# Nanobody substitutions at the interface with a Chloroflexota nucleotidyltransferase domain protein

Target sequence: MVASQVELATKIDDFVYRLRSAVRVELVILYGSHARGKANEWSDIDIAVVSPEFEGKSAFEVQEIIARSTVGRAYRISPIGYPSSEYHNPRRHPFLGEIIRTGRVVYEARRD

Starting nanobody (VHH) sequence: EVQLVESGGGLVQAGGSLRLSCVASGITIENRLLAWYRQPPGNERDWVATIFHRNAFYADSVKGRFTVSRDNAKNTLYLQMNSLEPEDTATYYCWDEFLDIWGQGTLVTVSS

Predicted structure:
Amino acid sequence: MVASQVELATKIDDFVYRLRSAVRVELVILYGSHARGKANEWSDIDIAVVSPEFEGKSAFEVQEIIARSTVGRAYRISPIGYPSSEYHNPRRHPFLGEIIRTGRVVYEARRD
Amino acid sequence: EVQLVESGGGLVQAGGSLRLSCVASGITIENRLLAWYRQPPGNERDWVATIFHRNAFYADSVKGRFTVSRDNAKNTLYLQMNSLEPEDTATYYCWDEFLDIWGQGTLVTVSS
């Protein structure tokens, strides 16, 4: 694994750690240029965050929760949140469907 | 008051090109989940393309022919449509998914 991939994983893990202090995170998907291996120094880290605690919230409200929970350390990370139900049934969400198809899971909560 | 207003539709010959615009007011389009949909005559509204930050995804039927983009300074979402076919005839709508707000649409007619 190249050093840049280790740094990427470290940044994502730190972001998820901070987010988990505020909401349960079921999984995180890396997508976009980093997932395709085409990222440059200008590329944001594009992630989708899936949480059961986003159920019943508007898309705007979900983004507000993420932004408030990760202030100060996340400006190079571009998160988008989805409720767990949408992740498991993405037919009506073409963008999420493409994230799932083209991305890779980089965090998944354990089921103990 | 938040509004999205599409423009740029019209009659174009098959093989031609057209650029649609969607001007937002009452919000800035930066960091918005924005999409183009189209409704062919007598049919349901179909997904065309979605953009979030620097990530754009397209329906299979338009890949390689259509490009979605955003100009934050002009607060405008664009859809560049090339190699138009009669099957692209539809009313085209822009959508802000975070707010669940649609524009009124602009008609594109592609003649053979």
């Amino acid at each position: 694994m190249v050093a840049s991939q280790v740094e990427l994983a470290t940044k994502i893990d730190d972001f998820v750690y901070r987010l988990r202090s505020a909401v349960r995170v079921e999984l995180v998907i890396l997508y976009g240029s980093h997932a395709r291996g085409k990222a440059n120094e200008w590329s944001d880290i594009d992630i989708a965050v899936v949480s059961p605690e986003f159920e019943g919230k508007s898309a705007f409200e979900v983004q507000e929760i993420i932004a408030r929970s990760t202030v100060g350390r996340a400006y190079r990370i571009s998160p988008i949140g989805y409720p767990s139900s949408e992740y498991h049934n993405p037919r009506r969400h073409p963008f999420l469907g493409e994230i799932i198809r083209t991305g890779r899971v980089v965090y998944e909560a354990r089921r103990d | 008051e938040v509004q999205l207003v599409e423009s740029g539709g019209g009659l174009v010959q098959a093989g031609g090109s057209l650029r649609l615009s969607c001007v937002a007011s009452g919000i800035t389009i930066e960091n918005r989940l924005l999409a183009w949909y189209r409704q062919p005559p007598g049919n349901e509204r179909d997904w065309v393309a979605t953009i979030f930050h620097r990530n754009a995804f397209y329906a299979d039927s338009v890949k390689g022919r259509f490009t979605v983009s955003r100009d934050n300074a002009k607060n405008t979402l664009y859809l560049q449509m090339n190699s138009l076919e009669p099957e692209d005839t539809a009313t085209y709508y822009c959508w802000d998914e975070f707010l669940d707000i649609w524009g009124q649409g602009t008609l594109v007619t592609v003649s053979s």

The target was a nucleotidyltransferase domain-containing protein from Chloroflexota, and the sequence shown may be one domain of it. Every structure and every effect on binding described here was predicted by computation, and none was measured. Residues are numbered sequentially along each chain, without an antibody numbering scheme.

The site included hydrophobic target residues on a strand (I80) and in helices (F60, P94 and F95), together with polar ones such as Y31, D44, D46, Q63, S78, H93 and E98. In the starting model, binder L33 of CDR1 and F52 of CDR2 both lay against target I80 and F95. Elsewhere in CDR2, T50 met target F95, H53 met S78, F57 covered F95 and E98, and N55 rested on Y31 while hydrogen-bonding to D46. In CDR3, binder E97 hydrogen-bonded to target H93, and F98 lay against Q63 and I80. Framework W47 contacted target P94.

Each mutant was made from the best design so far, called the parent, and compared with it. Substitutions always refer to the binder.

## The hydrophobic surface around target I80 and F95

F52L was predicted to weaken binding. The phenylalanine had spanned target I80 and F95, whereas leucine reached only I80. Binder E97 gained a hydrogen bond to target Y82, but this evidently did not compensate. Leucine is hydrophobic but smaller and not flat, so the result suggested that this position needed the reach of the ring.

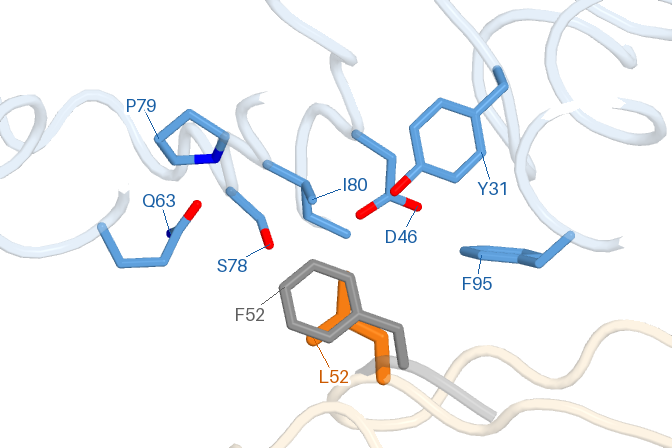
F52L is shown near target I80 and F95, with the old side chain in gray, the new one in orange and target residues in blue. Each close-up shows one of several predicted models, with close polar atoms joined by dashes; only those that persist from model to model count as bonds in the text.

F52L/F98L also scored below the parent. Here L52 left both target I80 and F95, only grazing Y31, D46 and S78, and L98 kept target Q63 but exchanged I80 for F60. Binder L33 lost I80 as well, and binder D60 came near the like-charged target E98. Uncovering I80 was a plausible cause, although the separate effect of F98L was unclear.

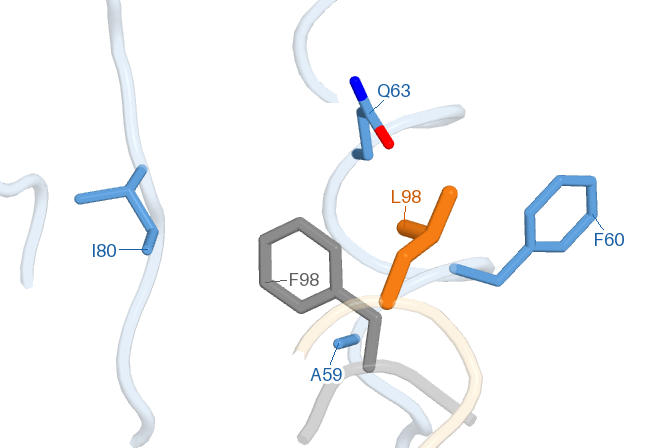
F98L is shown with target A59, F60, Q63 and I80.

With R32W/F57R/F98L, the modelled interaction became much weaker, and the nanobody could not be placed reliably. Binder R32 had made no stable contact, but F57 had covered target F95 and E98, and F98 had lain on Q63 and I80. Losing both interface rings may have been responsible, but no single substitution could be blamed.

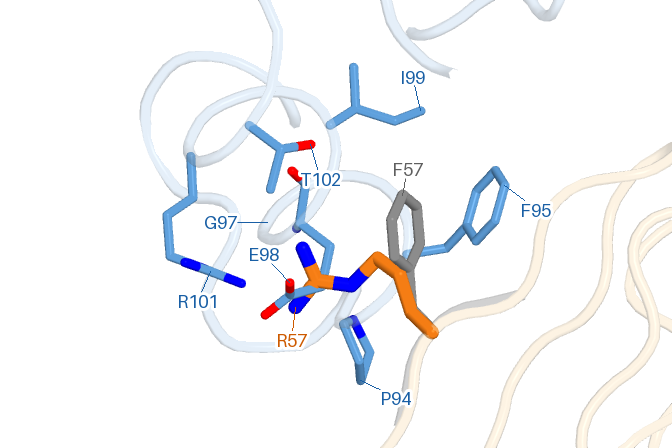
F57R is shown laid onto the parent's pose, near target P94, F95, E98 and R101.

F52L/N55V/L99F scored far below the parent and likewise gave no dependable binding mode. It repeated the unfavorable F52L, removed the side chain that hydrogen-bonded to target D46, and enlarged binder L99, which had only brushed target F60. The model did not reveal why the combination fared so poorly.

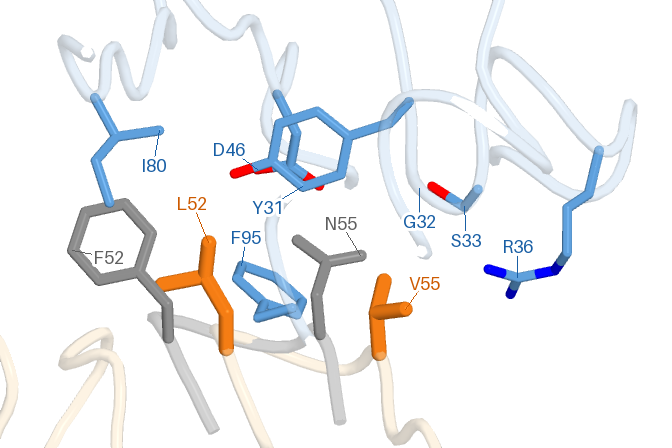
F52L and N55V are shown with target Y31, D46, I80 and F95.

## CDR1 and CDR2 beside target Y31, D44 and D46

N55I was predicted to strengthen binding, and this mutant became the parent. Isoleucine gave up the hydrogen bond to target D46, but kept the contact with Y31 and lay against both D46 and F95. Added nonpolar contact therefore seemed able to replace the hydrogen bond, at least with this side chain in this background.

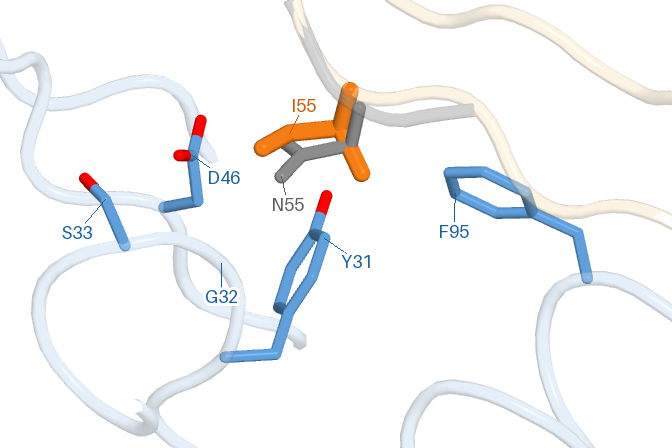
N55I is shown with target Y31, G32, D46 and F95.

R32Q/R54K scored above the N55I parent and was carried forward. Binder R32 had only skimmed target F60 in that parent, and Q32 had no persistent partner. Position 54 made no stable contact as either arginine or lysine, and binder F98 lost a contact with target A59. The contacts did not explain the gain.

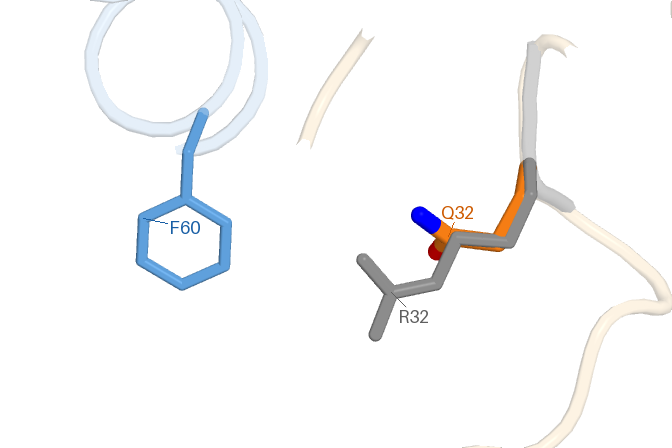
R32Q is shown with target F60.

The modelled interaction grew stronger with L33P/H53R/I55N, which became the parent and thereby restored N55. Binder H53 had only just reached target S78, whereas R53 lay against it, hydrogen-bonded to it and formed a salt bridge with target D44. P33 kept target I80 but released F95. N55 regained its hydrogen bond to target D46 and still met Y31, while the isoleucine's contacts with G32 and F95 disappeared.

Further away, binder F57 gained target T102, binder E97 hydrogen-bonded to target Y82, and binder L99 left target F60. A long cationic side chain suited the nearby aspartates chemically, but the gain could be assigned only to the three substitutions together.

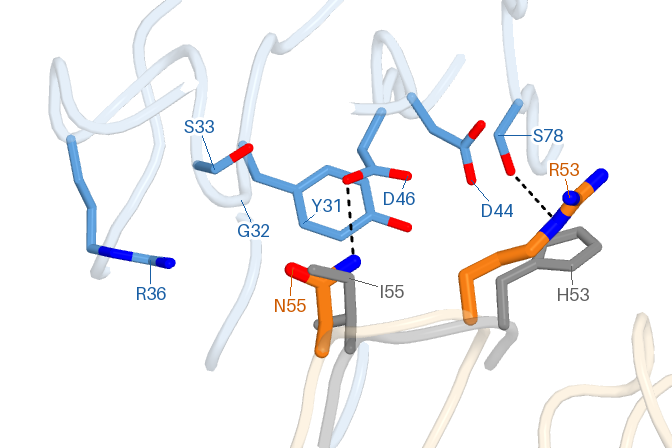
I55N and H53R are shown with target Y31, D44, D46 and S78.

In this new background, F52L was predicted to weaken binding greatly, and no reliable complex emerged. The parent's F52 still bridged target I80 and F95. The penalty was larger than in the starting design, perhaps because binder position 33 no longer helped to cover F95.

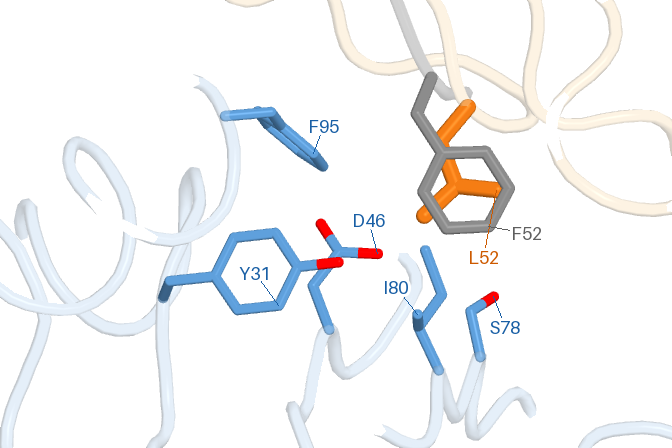
F52L is shown with target Y31, S78, I80 and F95.

R53Q scored about level with the parent, which was retained. Glutamine stayed against target S78 but lost both the hydrogen bond to it and the salt bridge with D44. Those polar contacts thus appeared to add little net benefit, as can happen when the partners interact equally well with water. The salt bridge was accordingly an unlikely explanation for the earlier gain.

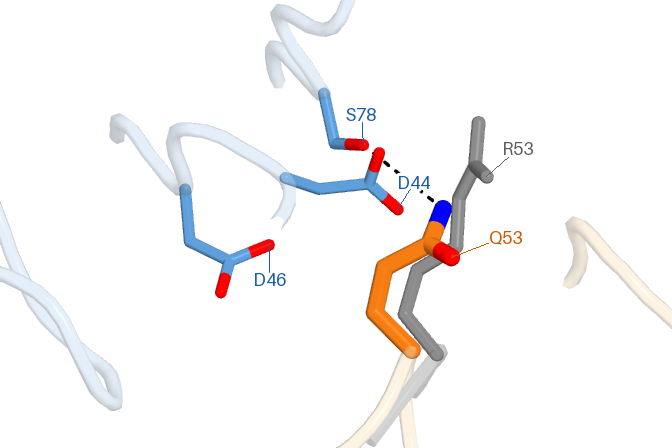
R53Q is shown with target D44, D46 and S78.

R53K/N55V/L99I weakened the modelled interaction. K53 kept the positive charge but made only glancing contact with target D44, D46 and S78. V55 stayed on target Y31 and lost the hydrogen bond to D46, without reaching F95 as isoleucine had. Binder position 99 lost its slight contact with target F60, and binder P33 left target I80.

Binder F57 exchanged target T102 for target I99, and binder E97 settled against target H93. The penalty may have reflected several small losses of fit, which retaining a charge at position 53 did not offset.

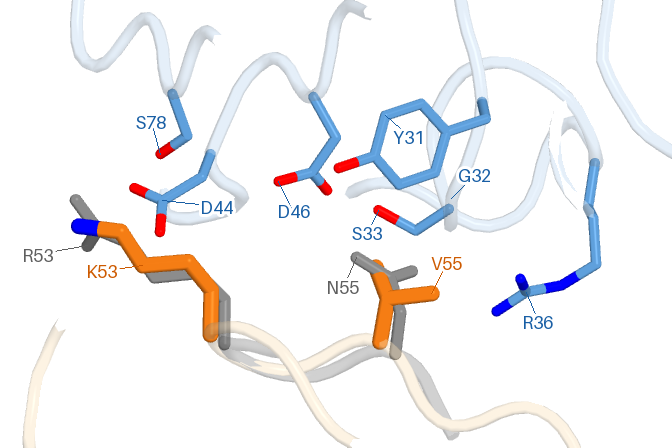
N55V and R53K are shown with target Y31, D44, D46 and S78.

## The aromatic contacts of CDR2 and CDR3 and their neighbors

P33V/F57N scored far below the parent. Binder position 33 moved from target I80 to F95. Binder F57 had extended across target Y31, F95, E98 and T102, whereas asparagine met only F95 and E98. Replacing a broad ring with a small amide was a likely source of the loss, although P33V may have contributed.

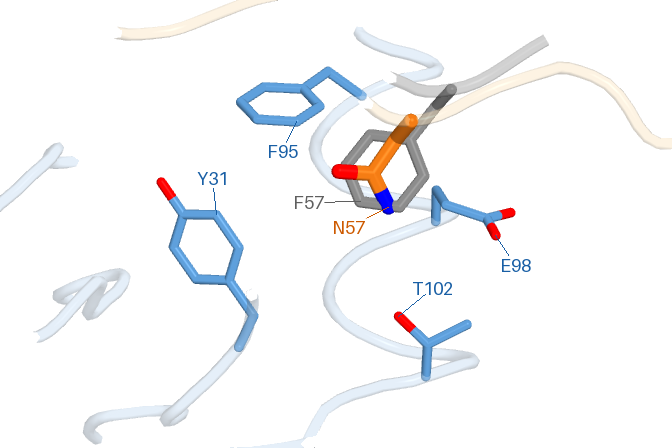
F57N is shown with target Y31, F95, E98 and T102.

A large weakening of binding was predicted for F52I/N55A/F98W, which had no trustworthy pose. It removed the ring bridging target I80 and F95 and the amide bonded to target D46. It also enlarged binder F98, which in the parent lay on target Q63 and I80 and shared a backbone-to-backbone hydrogen bond with target F60. Any of these changes could have disturbed the fit.

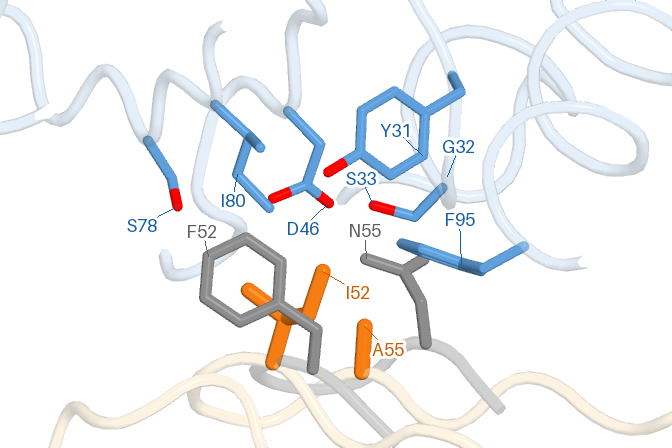
F52I and N55A are shown with target Y31, D46, I80 and F95.

N55R alone made the modelled interaction much weaker and left the nanobody's placement uncertain. Arginine might have been expected to pair with target D46, but asparagine had occupied a spot close against both D46 and Y31. Since the compact isoleucine had been accepted earlier, arginine was probably too long for this space, or its charge too costly to bury.

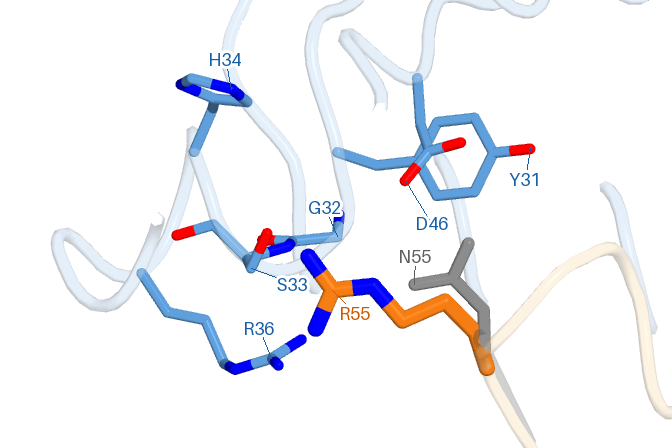
N55R is shown laid onto the parent's pose, near target Y31, S33, R36 and D46.

F52L/R53T/F98W also scored far below the parent, with no reliable model of the complex. The parent's contacts at these positions involved target I80 and F95, D44 and S78, and F60 and Q63. Because F52L alone had already produced such a loss, the mutant said little about threonine at 53 or tryptophan at 98.

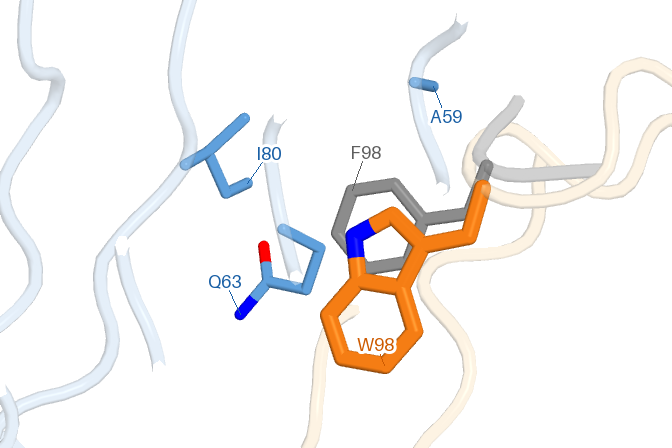
F98W is shown with target A59, Q63 and I80.

R53L/F98Y was predicted to weaken binding. L53 lost the arginine's polar contacts and only brushed target D46 and S78. Y98 stayed on target Q63 and I80 and gained a hydrogen bond to Q63, but the backbone hydrogen bond to target F60 disappeared. Given the neutral result for R53Q, looser contact with S78 or displacement of CDR3 seemed a likelier cause than the missing salt bridge.

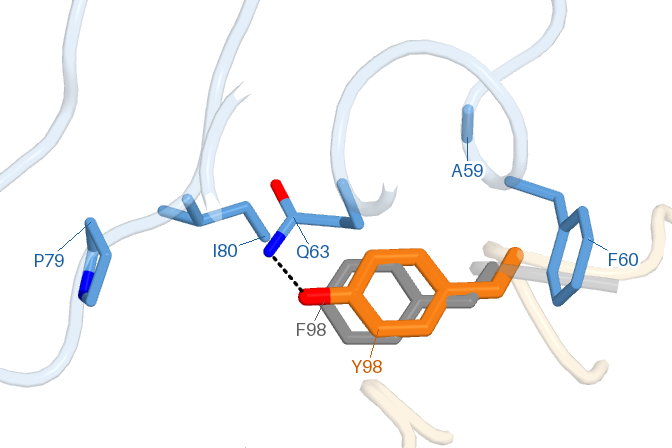
F98Y is shown with target A59, F60, Q63 and I80.

With F52Y/R53H/F57H, the modelled interaction became much weaker, and the nanobody shifted on the target. Y52 kept target I80 but left F95, meeting S78 and hydrogen-bonding to the backbone of P79. H53 kept only its packing against target S78, while H57 retained target Y31 and F95 but lost E98 and T102. Binder N55 moved off target Y31 and against D46.

New contacts, including binder Y37 on target P94 and a salt bridge from binder D60 to target R101, did not make up the difference. Keeping rings at 52 and 57 was not sufficient in this combination, possibly because more polar rings favored a different seating.

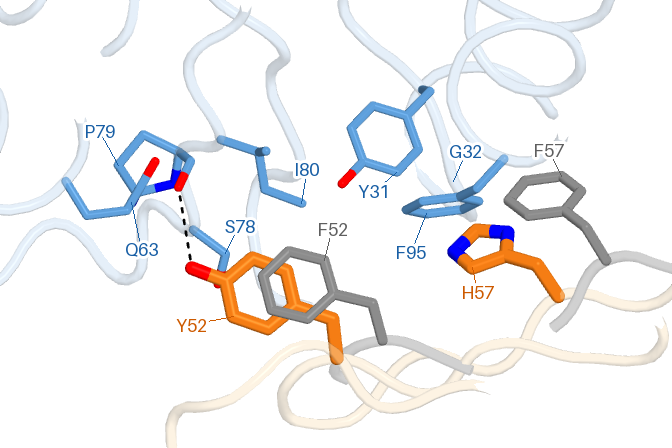
F57H and F52Y are shown with target Y31, S78, P79, I80 and F95.

T50R/R53F/N55Q scored far below the parent and could not be positioned with confidence. It put a long charged residue where binder T50 had met target F95, an aromatic ring where R53 had bonded to target D44 and S78, and a longer amide beside target Y31 and D46. Crowding along CDR2 was plausible, but the individual effects were unresolved.

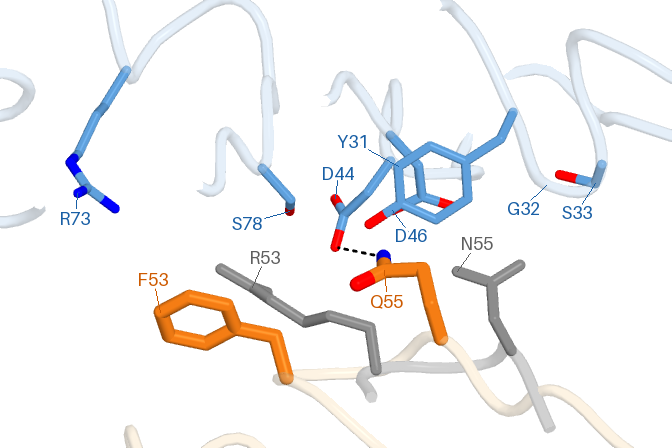
N55Q and R53F are shown with target Y31, D44, D46 and S78.

F57Q was predicted to weaken binding greatly. Like asparagine before it, glutamine kept target F95 and E98 but lost Y31 and T102. This single substitution isolated the importance of position 57, and suggested that a flexible polar chain could not replace the phenyl ring's broad nonpolar face.

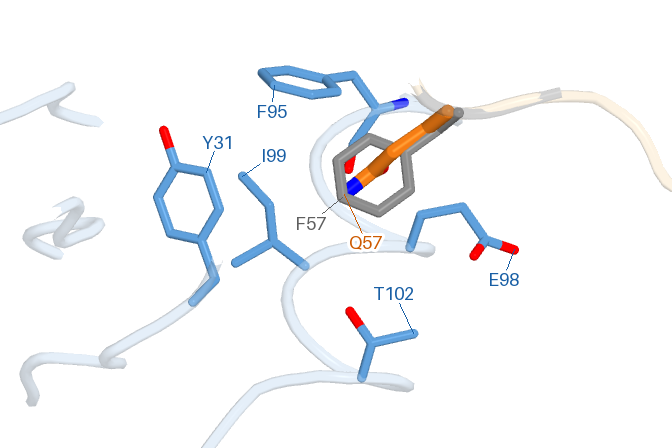
F57Q is shown with target Y31, F95, E98 and T102.

## The resulting interface

The best design was the parent established by L33P/H53R/I55N. It differed from the start by R32Q/L33P/H53R/R54K, scored far above it and had a confidently predicted interface.

Final nanobody sequence: EVQLVESGGGLVQAGGSLRLSCVASGITIENQPLAWYRQPPGNERDWVATIFRKNAFYADSVKGRFTVSRDNAKNTLYLQMNSLEPEDTATYYCWDEFLDIWGQGTLVTVSS

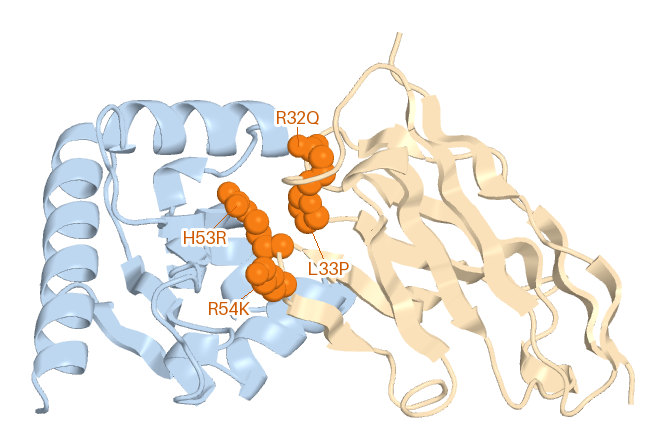
The whole final complex is shown with the target in pale blue, the binder in pale orange and side chains that differ from the start as orange spheres.

The predictions favored a binder that covered the target's hydrophobic surface with phenylalanines. The clearest cases were binder F52, bridging target I80 and F95, and binder F57, spanning target Y31, F95, E98 and T102. Binder F98, on target Q63 and I80, was also retained, although it was only ever changed alongside other residues. Binder P33, W47 and T50 added packing, and E97 hydrogen-bonded to target Y82 and H93, but their individual contributions were not established.

Beside target Y31 and D46, the models favored a compact residue at binder position 55, either asparagine for its hydrogen bond or, in an earlier background, isoleucine for its packing. At position 53, arginine and glutamine served about equally, both resting against target S78, and a salt bridge to D44 appeared dispensable. The predictions argued against leucine at 52, a polar replacement at 57 and arginine at 55, and against trading broad nonpolar contact for extra hydrogen bonds or charge pairs.